# Minibinder mutants against Prefoldin subunit 4

The target was Prefoldin subunit 4 from Malassezia.

Target sequence: MRMLGEKENNDVEVTWEDQQNINKFSRLHATFTDIEEEIQVRRREREDLDDLSMELELMDEDATVMYQVGEAYVDMPQSDALVQLEKDTKRTNDELERLQTRMDECEKGMSELKVLLYARFGANINLER

Starting binder: GVKSAKKEGDKFKVVFEDGDIYTVDVEEVLENNDPEDGFYFPWVVHKGKIEFFQWDAETDEVKPLLQ

Predicted complex (target, then binder):
Amino acid sequence: MRMLGEKENNDVEVTWEDQQNINKFSRLHATFTDIEEEIQVRRREREDLDDLSMELELMDEDATVMYQVGEAYVDMPQSDALVQLEKDTKRTNDELERLQTRMDECEKGMSELKVLLYARFGANINLER
Amino acid sequence: GVKSAKKEGDKFKVVFEDGDIYTVDVEEVLENNDPEDGFYFPWVVHKGKIEFFQWDAETDEVKPLLQ
């Protein structure tokens, strides 16, 4: 049981099982929030890749492009940049799918725990954003 | 609302805007969390409401969870 700070005039009792459910919900909520932020980052990356694709289509295949590979920029022909772009687009799409699956799992787990916690604590708990 | 929340040695200290002050033993938080998780979730009851926090054990930062 997590300690109340100073003794207070309230009726809230928290059992060990309640603590475990609170901890589990809190962890899922933190994970869900992190995933939401990561999804937004990946969606922006996907949009940037689409924009780059349009730019590359206007260039000669021999033109030199500075393409980001990891943390470094690499000079390469436009034709090589298109190959790398296809790989980056696929990787980004796969990651978005994985993140969405994880987010759905977190949301399901939180929904189940909300039922238990609201039944236990009623108005003494707020699990909404 | 919460005025401050931080880890002070072996206790978390939470101060609310209304002046109420709560402490939570760090050891109790550690006993009740998954040891493989770098995040811990202390909580207090303030005026009949359960208030949740997140403690990042790597940085020692403490903040409200649901804000």
């Amino acid at each position: 049981m997590r300690m109340l700070g100073e003794k207070e005039n309230n009726d809230v009792e928290v059992t060990w099982e309640d603590q475990q459910n609170i901890n589990k919900f809190s962890r899922l909520h933190a994970t869900f929030t992190d995933i939401e932020e990561e999804i937004q980052v990946r969606r922006r990356e996907r949009e940037d890749l689409d924009d780059l694709s349009m730019e590359l289509e206007l260039m000669d295949e021999d033109a030199t492009v500075m393409y980001q590979v990891g943390e470094a920029y690499v000079d390469m022909p436009q034709s090589d940049a298109l190959v790398q772009l296809e790989k980056d687009t696929k990787r980004t799409n796969d990651e978005l799918e994985r993140l969405q699956t994880r987010m759905d799992e977190c949301e399901k787990g939180m929904s189940e725990l909300k039922v238990l916690l609201y039944a236990r604590f009623g108005a003494n708990i707020n699990l909404e954003r | 609302g919460v005025k401050s929340a931080k880890k002070e040695g072996d206790k978390f200290k939470v101060v609310f805007e209304d002046g109420d002050i709560y402490t939570v033993d760090v050891e109790e938080v550690l006993e009740n969390n998954d040891p493989e998780d770098g995040f811990y979730f202390p909580w207090v009851v303030h005026k009949g409401k359960i208030e949740f926090f997140q403690w990042d054990a790597e940085t020692d930062e403490v903040k409200p969870l649901l804000q």

All structures and outcomes here were computed, with each verdict resting on a predicted interface rather than an experiment.

## 1. I21L+L66M

The predicted consequence of I21L+L66M was weaker binding than the starting design, which remained the current lead. Binder loop residue L66 had packed against target H29 and L127, while I21, in strand 3, only grazed target E6. The mutant could not be placed confidently. A flexible methionine may have fitted less snugly than leucine, but neither mutation was tested alone.

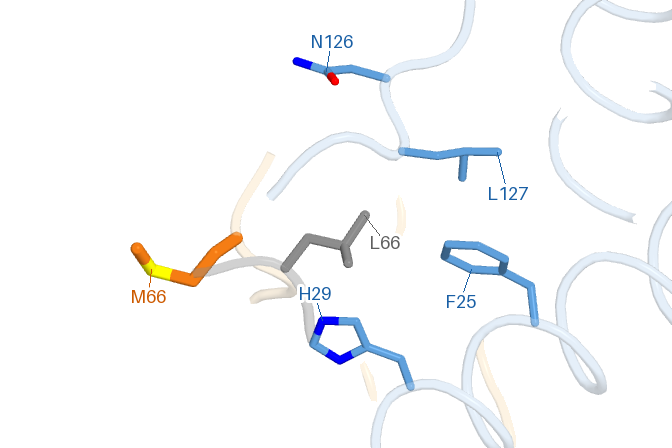
L66M near target F25, H29, N126 and L127, with the old side chain gray, the new one orange and target residues blue. Throughout, dashed lines are the polar contacts of just the one model drawn; the text follows the consensus of the predictions, so the two can differ.

## 2. E28A+K47L

E28A+K47L was a predicted loss for binding. Binder E28, in helix 1, had rested against target M3, whereas loop residue K47 had no consistent partner. No reliable complex emerged. Alanine may have been too short to reach target M3, though replacing a charged loop residue with leucine could also have contributed.

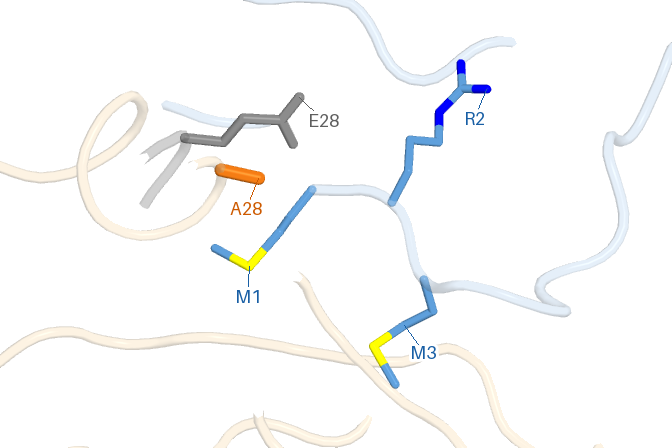
E28A with target M1, R2 and M3.

## 3. I50Y

What I50Y did to modelled binding was weaken it. Binder I50, in strand 5, had nestled among target V12, F121 and I125 and made a backbone-to-backbone hydrogen bond with target N124. The mutant's placement was uncertain, but tyrosine was plausibly too bulky or too polar for this hydrophobic cluster.

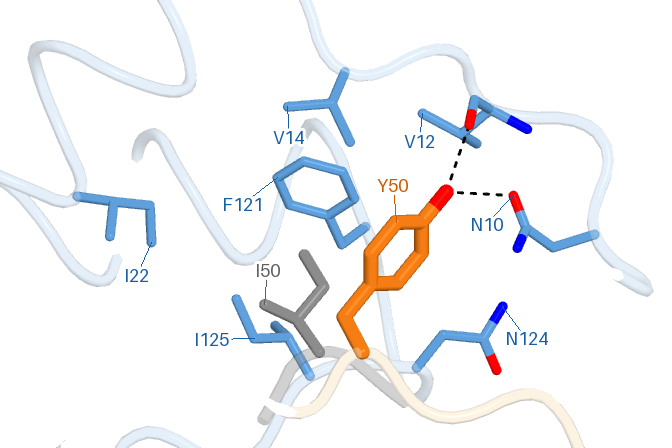
I50Y among target V12, F121, N124 and I125.

## 4. I50Q+L66N

Predicted engagement of the target by I50Q+L66N waned sharply. Polar amides replaced two hydrophobic binder side chains, one facing target V12, F121 and I125, the other target H29 and L127. No dependable structure resulted. Burying amides without hydrogen-bond partners is costly, a likely explanation, although the loss could not be divided between the sites.

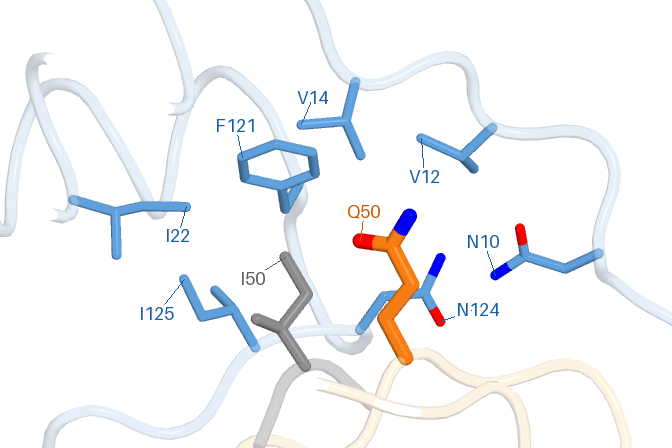
I50Q with target V12, I22, F121 and I125.

## 5. T23S

T23S left predicted affinity diminished versus the current lead. Binder T23, in strand 3, had only brushed target L4 and G5, and the mutant gave no trustworthy pose. Such faint contacts did not explain the loss. Threonine's branched side chain favors strands, so serine may have supported the binder's fold less well.

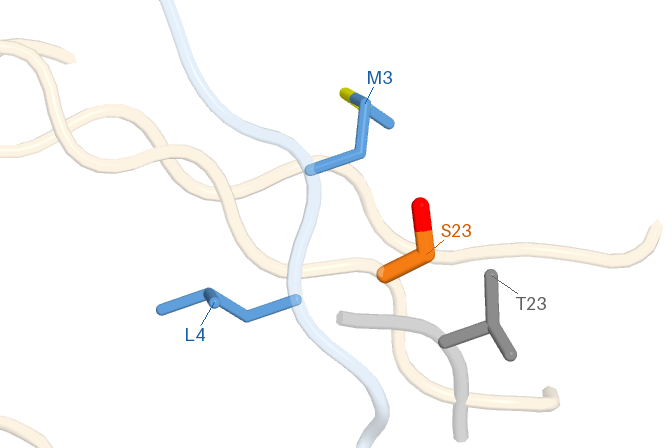
T23S beside target M3 and L4.

## 6. V29I+N32F

V29I+N32F was a probable wash for modelled binding, and the lead stood. In binder helix 1, position 29 had no regular target contact before or after. F32 kept asparagine's backbone hydrogen bond to target N23 and added packing against target W16 and Q19. Binder G48 gained a backbone hydrogen bond to target N124, while binder Y22 lost its packing on target G5. The added contacts brought no net benefit.

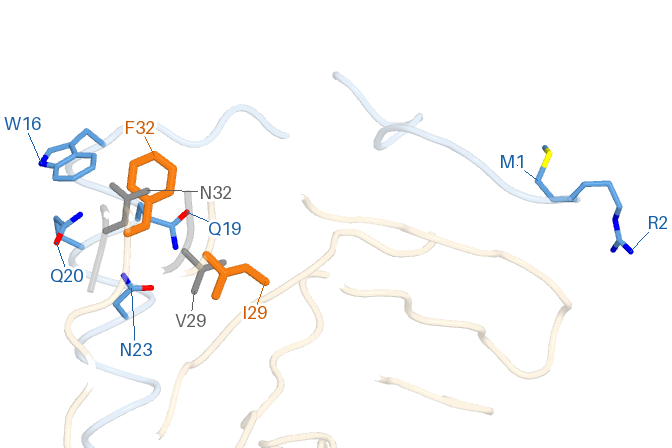
V29I+N32F with target W16, Q19, Q20 and N23.

## 7. G48T

The computed consequence of G48T was weakened binding. Binder G48, in the loop before strand 5, had lightly touched target V12 and N124. With threonine, the binding arrangement was unresolved. A side chain here may have crowded the target or hindered a backbone bend that glycine allows.

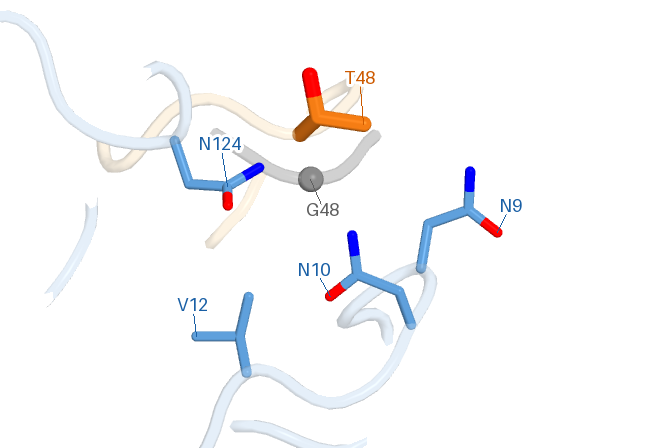
G48T near target N9, N10, V12 and N124.

## 8. Y22H

Y22H was a loss for predicted binding. Binder Y22, in strand 3, had lain against target G5, and the mutant could not be positioned reliably. Glycine leaves its backbone open to an aromatic ring, and the smaller, more polar histidine perhaps covered it less well.

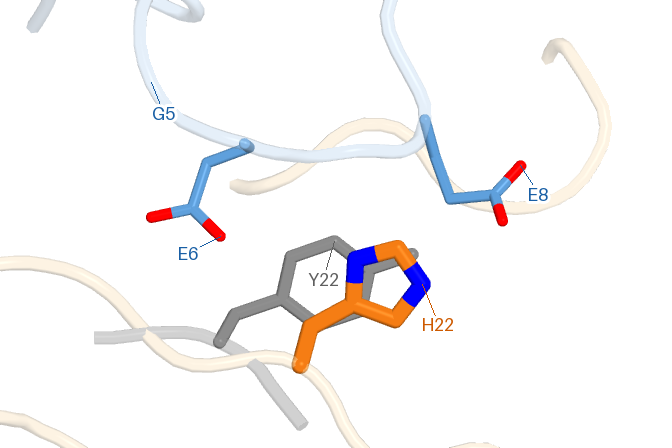
Y22H with target G5, E6 and E8.

## 9. L65K

The effect of L65K on computed binding was to weaken it. Binder loop residue L65 had packed against target S26. No convincing pose was obtained with lysine, whose charge may have been hard to accommodate against a target helix that also carries R27.

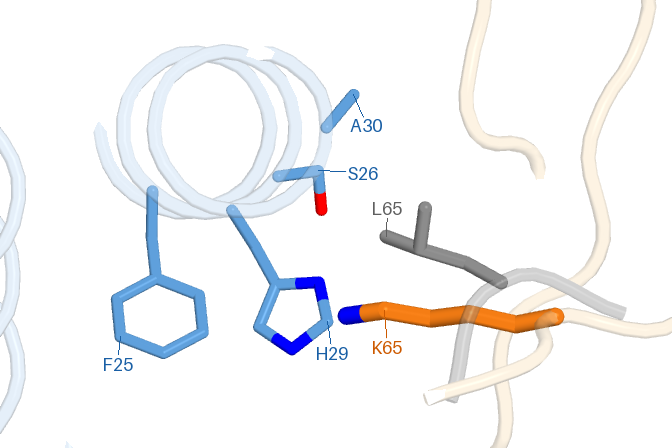
L65K beside target F25, S26, H29 and A30.

## 10. N32D

Modelled engagement by the N32D mutant persisted essentially unchanged, so the lead was kept. The backbone hydrogen bond from binder N32 to target N23 gave way to glancing contacts with target Q19, Q20 and N23. Binder G48 gained a backbone hydrogen bond to target N124, possibly compensating. Together with mutant 6, this suggested that position 32 was tolerant.

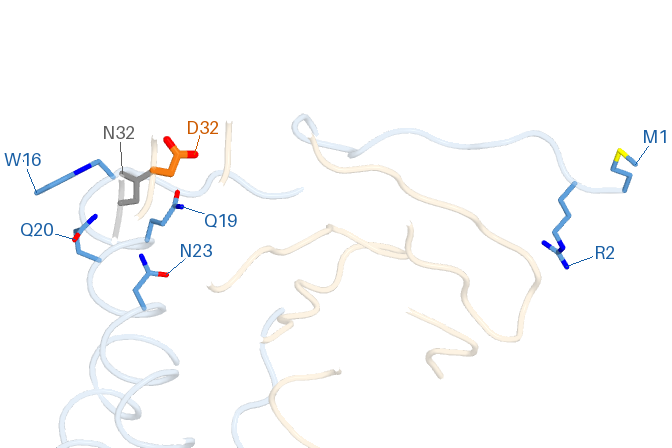
N32D near target W16, Q19, Q20 and N23.

## 11. D34N

With D34N, predicted affinity stayed at about the current lead's level, and the mutation was not adopted. This binder loop position lost its marginal contact with target R27, suggesting that its negative charge had contributed little. Elsewhere, binder G48 gained a backbone hydrogen bond to target N124, and binder F52 lost its packing against target L127.

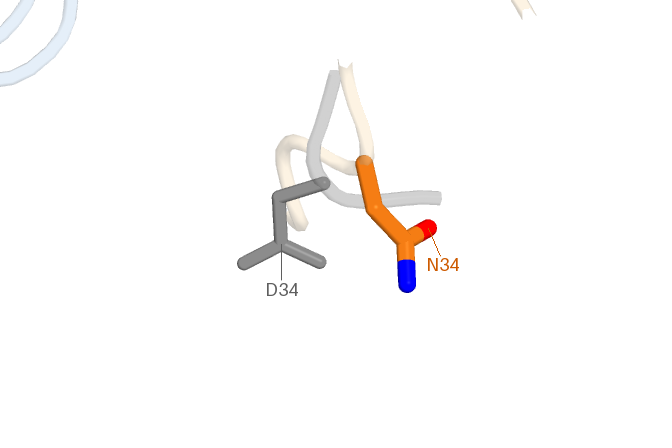
D34N, with the old binder laid onto the new pose and no target residue close enough to draw.

## 12. F39I+K49M

F39I+K49M was a probable improvement in modelled binding and became the current lead. In binder strand 5, K49 had hydrogen-bonded to the backbone of target A123 and packed against target N124. M49 gave up that bond but lay along target N124, I125 and N126, and neighboring binder G48 gained a backbone hydrogen bond to target N124. Binder loop position 39 went from no stable contact to grazing target R27. Broader packing by the uncharged methionine was a plausible cause, but neither mutation was isolated.

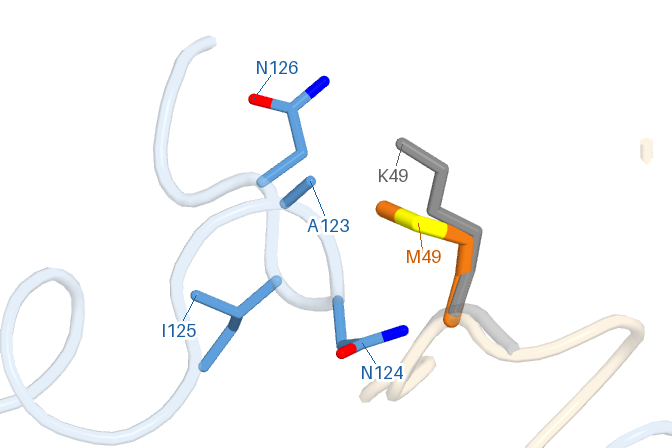
K49M alongside target A123, N124, I125 and N126.

## 13. N33S

The predicted consequence of N33S was preserved binding, and the lead did not change. Asparagine and serine, both small and polar, only skimmed target N23 from this binder loop. Binder L66 lost its packing against target L127 without evident cost.

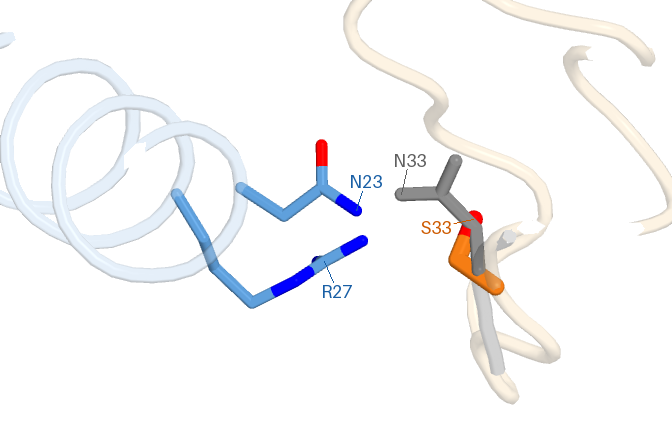
N33S with target N23 and R27.

## 14. W43V

W43V was a predicted gain for binding and joined F39I+K49M in the lead. In binder strand 4, tryptophan had packed against target V14 and Q19 and hydrogen-bonded to the latter. Valine instead met target Q19 and I22. Binder N32 traded packing on target Q19 for a backbone hydrogen bond to target Q20, and binder N33 gained a hydrogen bond to target N23. The compact, strand-favoring valine may have let the target helix settle more comfortably.

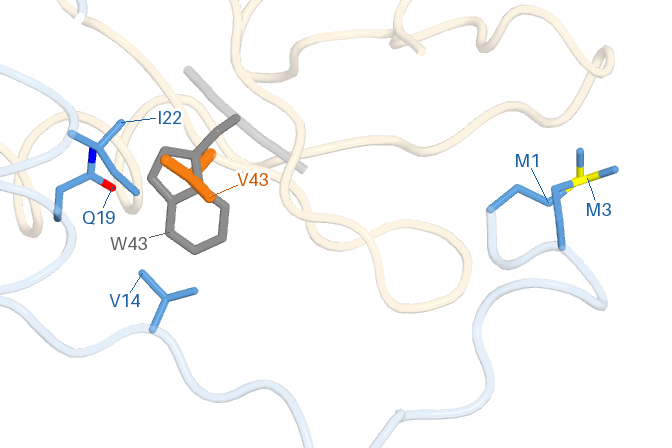
W43V among target M3, V14, Q19 and I22.

## 15. D34M+F52H

What D34M+F52H did to predicted binding was weaken it greatly. Binder F52, in strand 5, had packed against target I22, S26 and L127. Histidine kept only S26, adding a hydrogen bond to it, and binder L66 came away from target H29 and L127.

Binder M34 reached target W16, where aspartate had merely brushed target Q20 and N23. Binder V45 and I50 picked up target N10 and I22, respectively, and binder N32's backbone hydrogen bond moved from target Q20 to Q19. Lost hydrophobic packing around position 52 seemed the likeliest cause, though D34M could not be excluded.

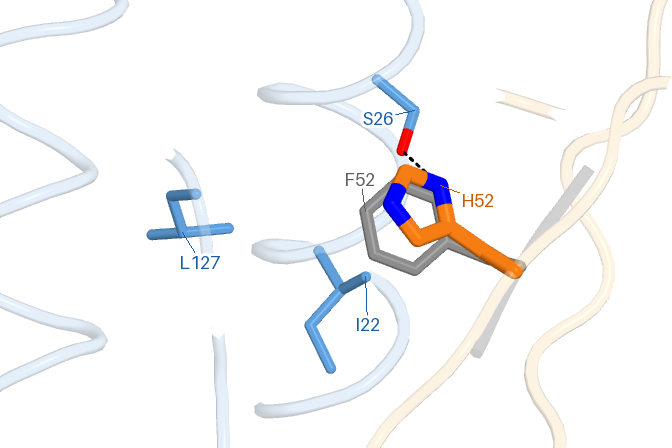
F52H with target I22, S26 and L127.

## 16. N33S

When N33S was made on the lead carrying V43, predicted engagement of the target intensified, and the mutant became the current lead. In this background, binder N33 had hydrogen-bonded to target Q19 and N23 and packed against the former. Serine only grazed target N23, while binder N32 regained its packing on target Q19. The contacts alone did not explain the gain, though a smaller residue may have eased crowding. The same mutation had been neutral in mutant 13, so its value depended on the surrounding sequence.

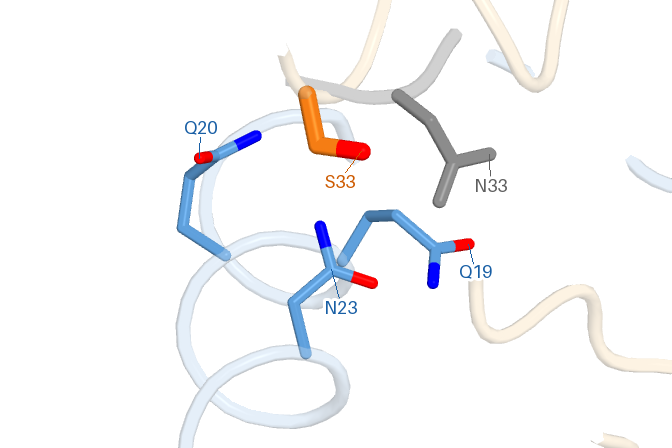
N33S near target Q19, Q20 and N23.

## 17. G48S

G48S left computed affinity greatly diminished versus the current lead and was not kept. Binder G48 had made backbone hydrogen bonds to target N10 and N124, and the serine mutant had no well-defined placement. Since threonine had also fared poorly, this loop probably relied on glycine's flexibility or its lack of a side chain.

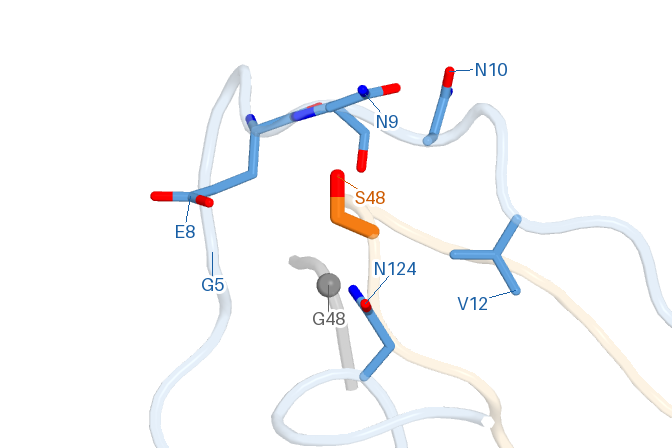
G48S with target N9, N10, V12 and N124.

## Final design

The best design was mutant 16, carrying N33S+F39I+W43V+K49M. It ranked far above the start, with a confidently predicted interface.

Final binder: GVKSAKKEGDKFKVVFEDGDIYTVDVEEVLENSDPEDGIYFPVVVHKGMIEFFQWDAETDEVKPLLQ

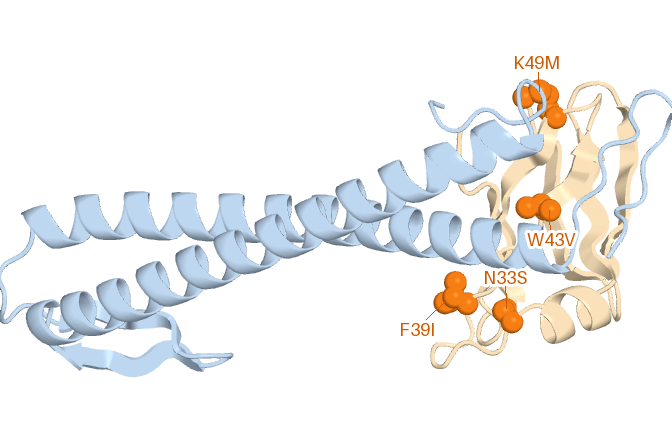
The final complex, with the target pale blue, the binder pale orange and the side chains changed by N33S+F39I+W43V+K49M as orange spheres.

The predictions favored a hydrophobic binder face built around strand 5. Aliphatic I50 met target V12, F121 and I125 while pairing with the backbone of target N124, and aromatic F52 covered target I22, I125 and L127. Beside them, the preferred binder residues were glycine at 48 and methionine at 49, the latter tested only together with I39. Compact V43, against target M3 and I22, outperformed tryptophan, and with it in place a small serine was preferred at 33.

Around this core, the favored design kept leucines at 65 and 66 against target S26, H29 and L127, and tyrosine at 22 over target G5. Binder F41 and V45 added packing, and acidic D37 and E51 formed salt bridges with target R27 and R129, respectively, though these four positions were never varied.

The predictions argued against side chains at 48, tyrosine at 50, histidine at 22 and serine at 23. They also disfavored mutants with polar or charged replacements at binder positions 50, 52, 65 and 66, with the evidence for 52 and 66 coming only from paired mutations.